Mutating a minibinder against MgrA

The target is the HTH-type transcriptional regulator MgrA from Mammaliicoccus.

Target sequence: MKSFLFTYTNLYRPYIHHINAILEPYGLYAAQYKVLHDIANNEPTTLVQVSKRSFIEKPTARKIIKKLIDFELVQAVNSKEDKREKFLTLTEKGKNQFNEIHEKIVEFQNNCLQAVGADDEELEQAQQLLEKIREHLIEEVTE

Starting binder: SSFRILKYALAPLQNQFAMLRAIKELGGSSPDARSLVAMYDAYNSGDDDGDDDDGEAAVDALGSPAVLDLAFDVHDELMAEELERERRRQ

Backbone model:
């Protein structure tokens, strides 16, 4: 008998394969795009902040960010207030590539939801249930 | 416990590295599990001058559909074993 968690985890597997197929022409993998997306929405930001928001350990996040810099999608600039700290922003190439990929991912998501007949109310209820589960788990750890 | 089961079951949804960490923490000993744990350890090398060649290859390898599917298969197997183990404790 399948549990809720098993059903939910099984959804992610085919989803991430579709995301990687969208990313393939750009030479990116889902983990790299996750970091690019995080920087796009939070720039200027830092390695530590990216690591915390993405739940990717700091050494791993550093390696991903280095790759994104090597691809010329991300740049590091010195903080005016603390020259030891570097801020991460997207380059012009990075902004263009992020926007193009983002549009394709949103189109994929919308087409998927249309094909299964999901409406906004169903989606909102599912999101609220998952957030309630998340909050409960945080409370158990904090005690 | 139920929290431990939930934590590991949800790890893939965070990111692929969280899934590899869960595989390591669940204690998988199969050849496939050991290979995946080696990838995780390479990602989390704390020294910039350390095992960077292995770390970069491991990051690129997770883009491979075959490696990603292997990680999901190993995680599913370990979760089933952990759920059975937890059921016997109760």
């Amino acid at each position: 008998m399948k549990s809720f968690l098993f059903t939910y985890t099984n959804l992610y597997r085919p989803y991430i394969h579709h995301i990687n197929a969208i990313l393939e022409p750009y030479g990116l993998y889902a983990a790299q795009y996750k970091v690019l997306h995080d920087i796009a929405n939070n720039e200027p930001t830092t390695l530590v902040q990216v690591s915390k928001r993405s739940f990717i350990e700091k050494p791993t996040a550093r390696k991903i960010i280095k790759k994104l810099i090597d691809f010329e999608l991300v740049q590091a600039v010195n903080s005016k207030e603390d020259k030891r700290e570097k801020f991460l922003t997207l380059t012009e190439k990075g902004k263009n590539q992020f926007n193009e990929i983002h549009e394709k991912i949103v189109e994929f998501q919308n087409n998927c939801l249309q094909a299964v007949g999901a409406d906004d109310e169903e989606l909102e209820q599912a999101q609220q249930l998952l957030e309630k589960i998340r909050e409960h788990l945080i409370e158990e750890v904090t005690e | 416990s139920s929290f431990r089961i939930l934590k590991y079951a949800l790890a893939p949804l965070q990111n692929q590295f969280a899934m590899l960490r869960a595989i390591k923490e669940l204690g998988g000993s199969s050849p496939d599990a050991r290979s995946l744990v080696a990838m995780y350890d390479a990602y989390n090398s704390g020294d910039d001058d350390g095992d960077d060649d292995d770390g970069e290859a491991a990051v690129d390898a997770l883009g491979s559909p075959a490696v990603l599917d292997l990680a999901f298969d190993v995680h599913d197997e370990l979760m089933a074993e952990e759920l059975e183990r937890e059921r016997r404790r109760q």

All structures and binding outcomes here are computed predictions, not measurements.

1. Y8R/G63L is set against the starting design, and its predicted binding is far superior. Binder Gly63, in a loop, only grazes target Tyr29, whereas leucine packs against Tyr29 and Gln32. Position 8, in helix 1, has no lasting contact either way. The added nonpolar surface is the likelier cause, though neither mutation is tested alone. This candidate becomes the working design.

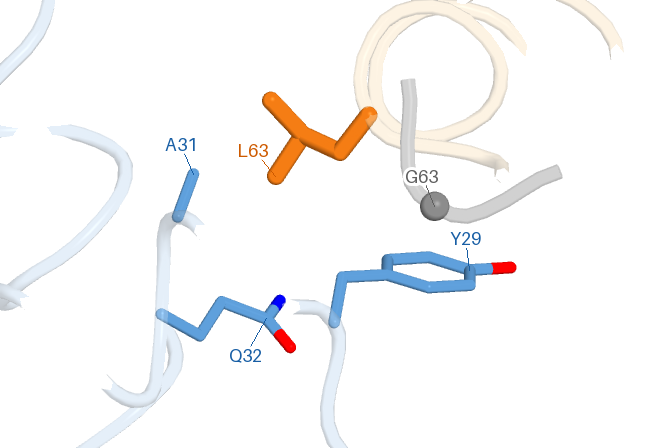
G63L by target Tyr29, Ala31 and Gln32, with the old binder laid onto the new pose; old side chains are gray, new ones orange and target residues blue. The close-ups each come from a single predicted structure, whose polar contacts are dashed; the text counts only contacts that most of the models share.

2. N15S/D60E/L68N weakens predicted binding. Binder Asn15, in a loop, hydrogen-bonds to the backbone of target Ser54 and Phe55; the shorter serine reaches only Phe55. Binder Glu60 loses aspartate's salt bridge to target Lys67, and polar Asn68 gives up leucine's packing on target Ile16. Any of these could contribute, and none is kept.

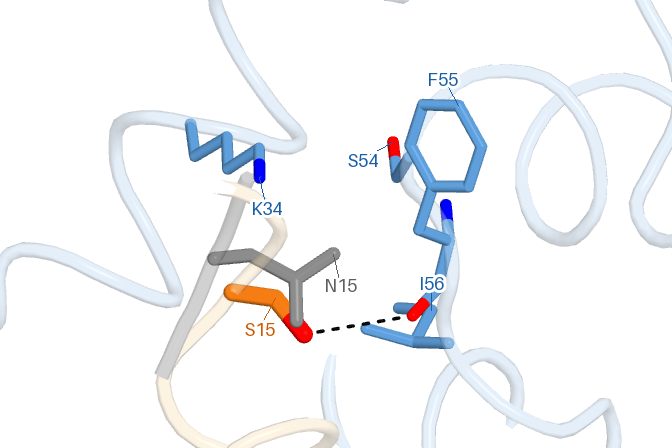
N15S with target Lys34, Ser54, Phe55 and Ile56.

3. The L10Q change seems to do nothing to predicted binding. Leu10, in binder helix 1, only brushes target Leu5, Thr9 and Leu137, and glutamine is similarly peripheral. There is probably little packing to lose. Leucine stays.

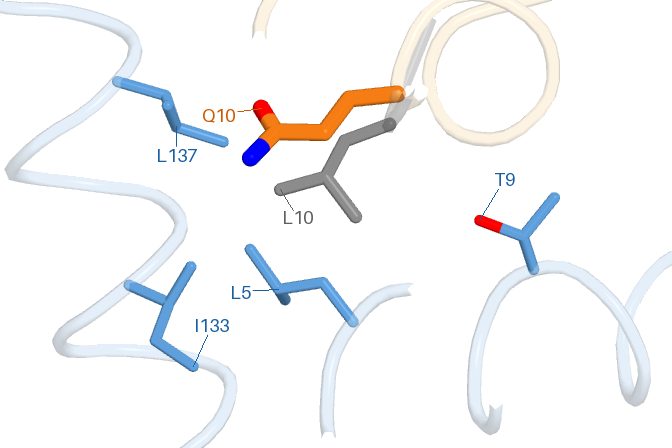
L10Q with target Leu5, Thr9, Ile133 and Leu137.

4. D48E/D76Y is expected to leave the complex about as stable as before. Binder loop residue 48 loses its salt bridge to target Lys66, and position 76 in helix 4 loses a faint contact with target Arg13. Neither seems essential here. The working design is unchanged.

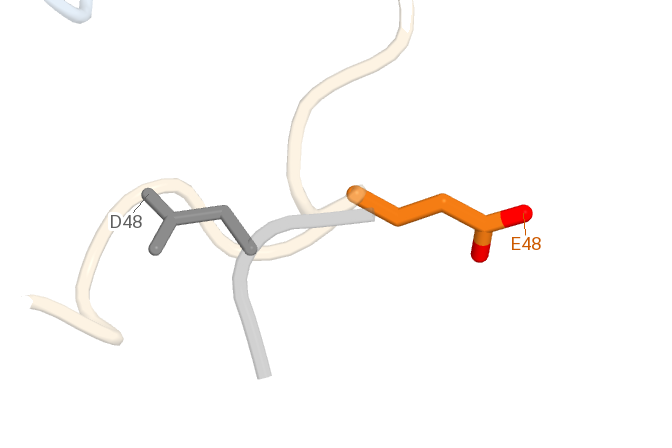
D48E, with the old binder laid onto the new pose and no target residue near enough to draw.

5. Introduced into this binder, L13F/D53F/H75F is a predicted improvement. Binder Asp53 has no steady contact, but phenylalanine reaches from this loop into a pocket of target Arg62, Ile65, Ile69, Ala76, Lys86 and Leu88, while its backbone hydrogen-bonds to Lys66. Nearby, binder Asp51 gains a backbone hydrogen bond with target Arg84. Binder Phe13 keeps only leucine's contact with target Tyr8, and Phe75 makes none, so burying the ring at 53 probably drives the gain. All three mutations carry forward.

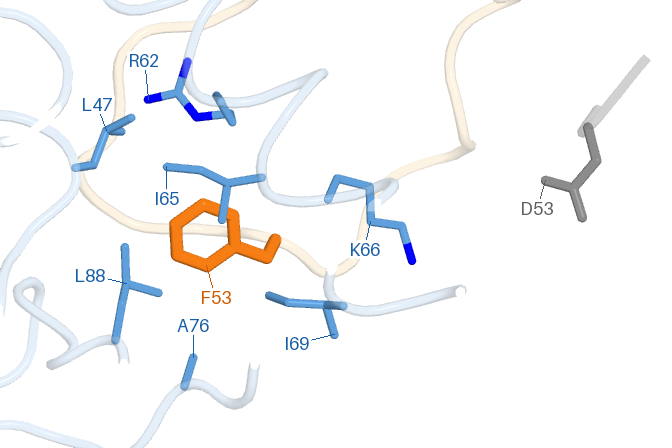
D53F with target Leu47, Arg62, Ile65, Lys66, Ile69, Ala76 and Leu88, the old binder laid onto the new pose.

6. The binder with Q16V/F53A/D69Q is predicted to fall far short of the working design. Binder Ala53 leaves the pocket empty, and neighboring backbone hydrogen bonds disappear. In helix 4, neutral Gln69 cannot keep aspartate's salt bridge to target Arg13. Binder position 16 has only faint contacts to lose, so the other two mutations are the likelier causes. The candidate is dropped.

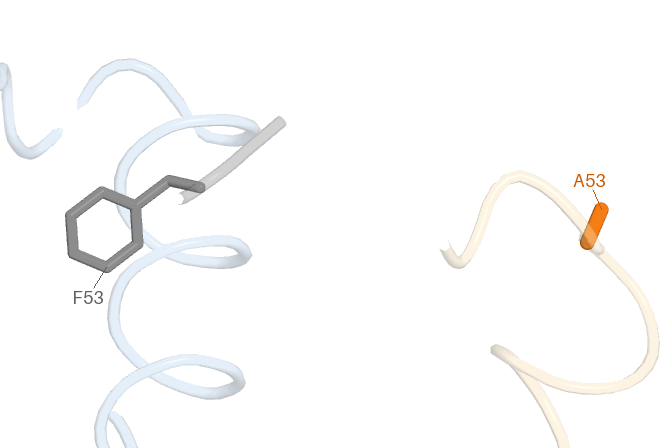
F53A, with the old binder laid onto the new pose and no target residue near enough to draw.

7. Set against the working design, L10F/L63M is indistinguishable in predicted binding. Binder Phe10 extends beyond target Leu5 to Tyr8, Ile133 and Leu137, and Met63 adds target Ala31 and Ile64. Touching more residues need not mean a better fit. Both leucines stay.

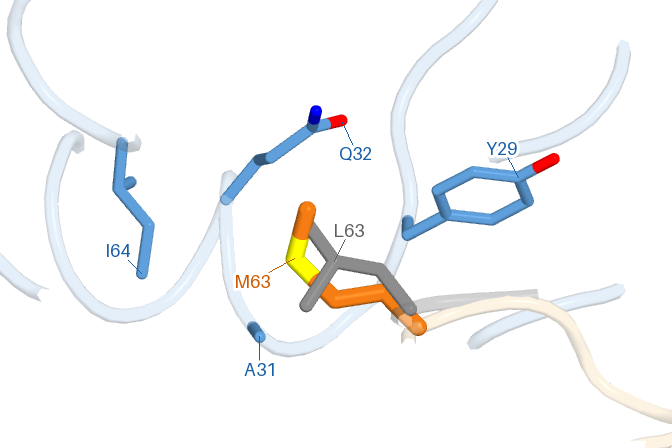
L63M with target Tyr29, Ala31, Gln32 and Ile64.

8. F13Q/N44D/D73E greatly weakens predicted binding. The complex cannot be modeled reliably, so only the old contacts offer clues. Binder Phe13 packs on target Tyr8, Asp73 pairs with target Arg13, and Asn44, in helix 3, hydrogen-bonds to target Glu57 and Thr60. Aspartate at 44 could repel Glu57, but the causes cannot be separated. Nothing is kept.

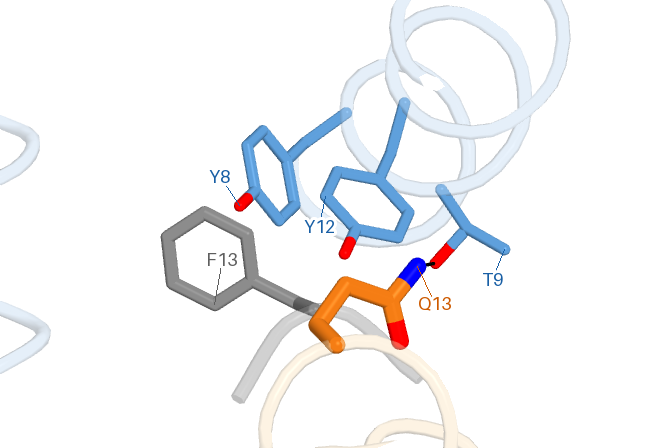
F13Q with target Tyr8, Thr9 and Tyr12.

9. Y43K/N44R/F53L seems to hurt predicted binding badly. Again no trustworthy arrangement emerges. Binder Tyr43 had packed on target Thr60, Lys63 and Ile64. Replacing it and Asn44 with long, positive side chains beside Lys63 may cause repulsion, and leucine may fill the Phe53 pocket less well. The working design stands.

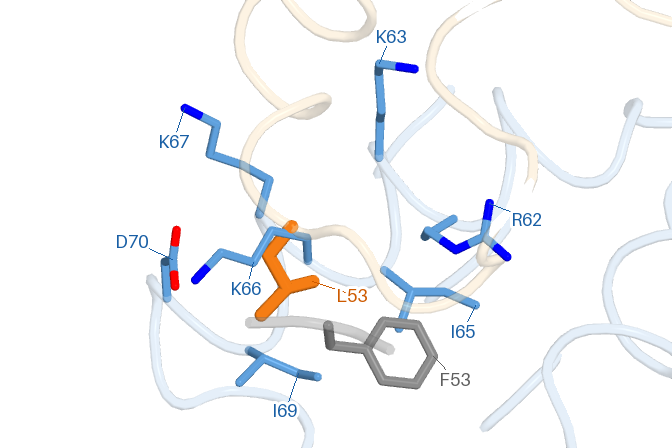
F53L with target Arg62, Lys63, Ile65, Lys66, Lys67, Ile69 and Asp70, the variant laid onto the earlier design's pose.

10. V59D is expected to strengthen the complex. Neither side chain at this binder loop position contacts the target steadily, so direct contacts do not explain the result. Elsewhere, binder Phe3, Leu6 and Asn15 gain packing on target Leu137, Leu5 and Lys34, respectively. Aspartate may suit the solvent or the lysine-rich target surface better than valine. It joins the working design.

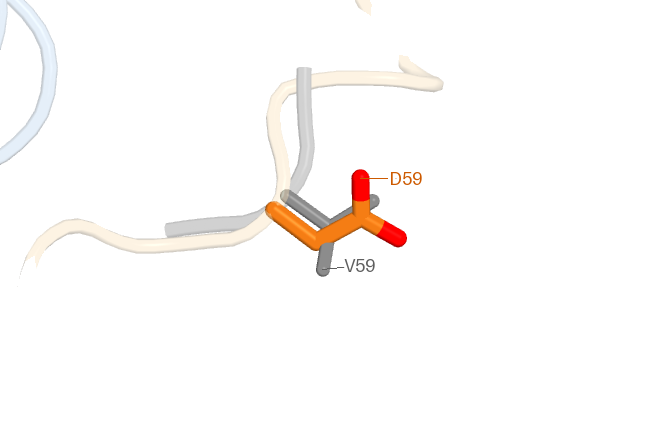
V59D, with no target residue near enough to draw.

11. F53D/L63M is a setback for predicted binding. Binder Asp53 loses all the pocket contacts, while Met63 packs as in candidate 7. Since methionine seemed harmless there, trading the ring for a charge probably explains the loss. Neither mutation is adopted.

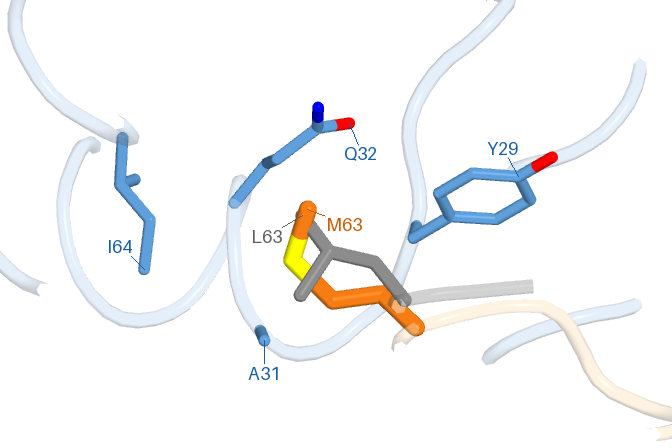
L63M with target Tyr29, Ala31, Gln32 and Ile64.

12. The binder with D60E roughly matches the working design in predicted binding. Binder Asp60 packs on target Tyr29, hydrogen-bonds to Gln32 and forms a salt bridge with Lys67; glutamate merely rests against Lys67. These loop contacts appear dispensable, which shifts suspicion in candidate 2 toward N15S or L68N. Aspartate stays.

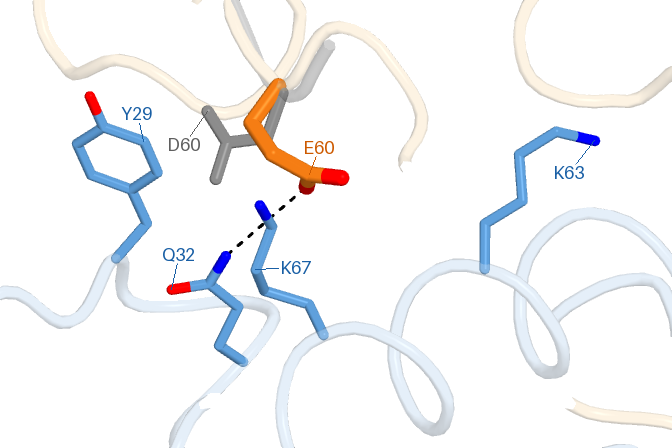
D60E with target Tyr29, Gln32, Lys63 and Lys67.

13. Compared with the working design, Q14E/D52N shows much the same predicted binding. Binder Glu14, similar in shape to glutamine, still packs on target Phe55, and residue 52 still only skims target Arg62. Charge seems to matter little at these sites, although the effects could cancel. Neither is retained.

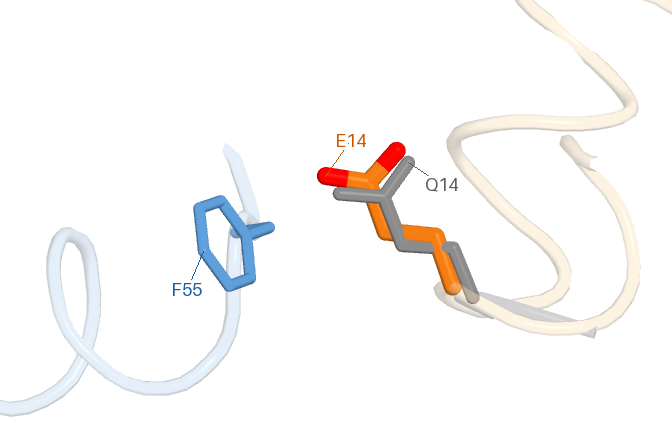
Q14E with target Phe55.

14. F13Q/Y43F/S45W sharply weakens predicted binding. Binder Gln13 keeps target Tyr8 but loses Tyr12, Phe43 loses target Ile64, and bulky Trp45 loses the backbone hydrogen bond that serine made to target Lys63. Both candidates with F13Q fare very poorly, which suggests a need for nonpolar packing at 13, though neither isolates it. The candidate is discarded.

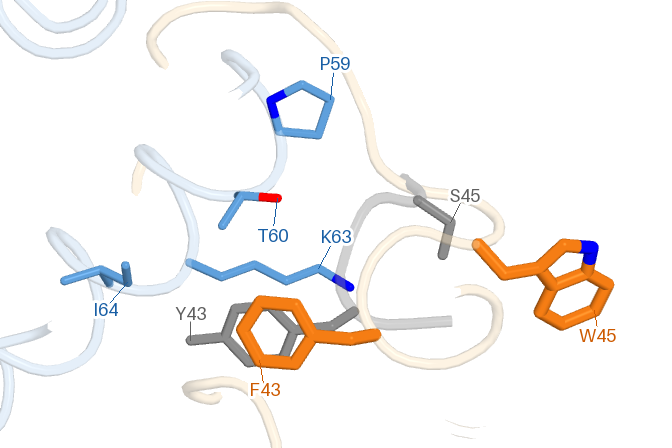
Y43F/S45W with target Pro59, Thr60, Lys63 and Ile64.

15. L6I seems to make no real difference to predicted binding. In binder helix 1, leucine packs on target Leu5, while isoleucine only grazes Leu137. This contact probably contributes little. Leucine is kept.

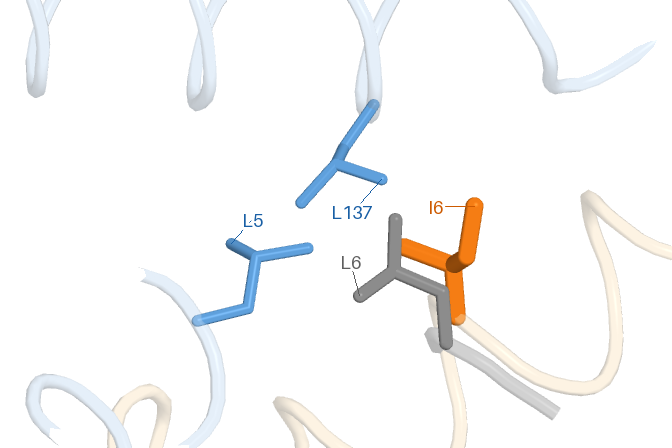
L6I with target Leu5 and Leu137.

16. L63F is expected to weaken the complex. Binder Phe63 reaches target Tyr29, Ala31, Gln32 and Ile64, just as the tolerated methionine does, so these contacts do not explain the drop. The rigid ring may shift the binder: its Asn44 and Phe53 lose hydrogen bonds to target Glu57 and Lys66, respectively. Leucine remains.

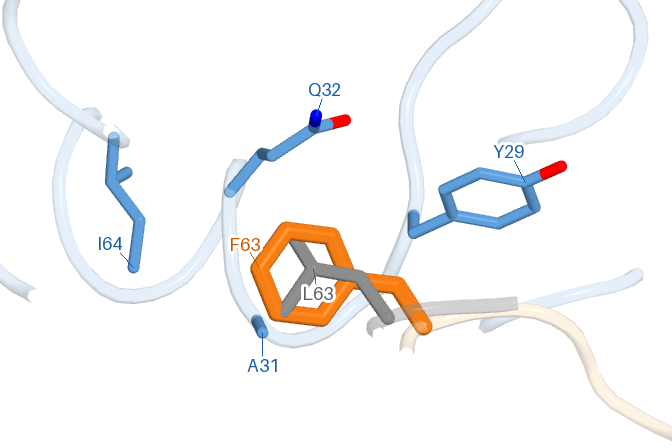
L63F with target Tyr29, Ala31, Gln32 and Ile64.

The best design overall is candidate 10, carrying Y8R/L13F/D53F/V59D/G63L/H75F, and it is predicted to bind far better than the starting binder.

Final sequence: SSFRILKRALAPFQNQFAMLRAIKELGGSSPDARSLVAMYDAYNSGDDDGDDFDGEAADDALLSPAVLDLAFDVFDELMAEELERERRRQ

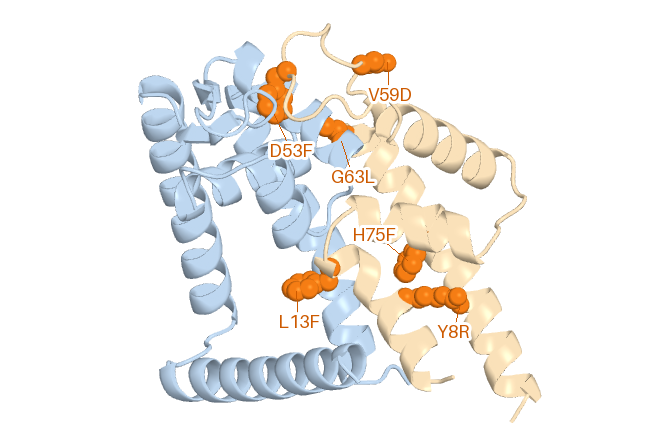
The final complex, with the target pale blue, the binder pale orange and side chains that differ from the start as orange spheres.

Against MgrA, the predictions favor two nonpolar anchors in the binder: phenylalanine at 53, in the pocket around target Ile65, Ile69 and Leu88, and leucine or flexible methionine at 63, against target Tyr29 and Gln32. They also favor aspartate over valine at binder position 59.

Support for the rest comes from modeled contacts and grouped mutations. Nonpolar binder residues 13, 68 and 72 cover target Tyr8, Tyr12 and Ile16, while binder Phe17 and Tyr43 pack on target Thr60 and Ile64. The binder's Asn15 hydrogen-bonds to the backbone of target Ser54 and Phe55, its Asn44 bonds to target Glu57 and Thr60, and its Asp69 and Asp73 pair with target Arg13.

Binder positions 6, 10, 14, 48, 52, 60 and 76 tolerate the substitutions tried. The predictions argue against a small or charged residue at 53 and phenylalanine at 63 and, less certainly, against glutamine at 13, charge at 43 or 44, and bulk at 45.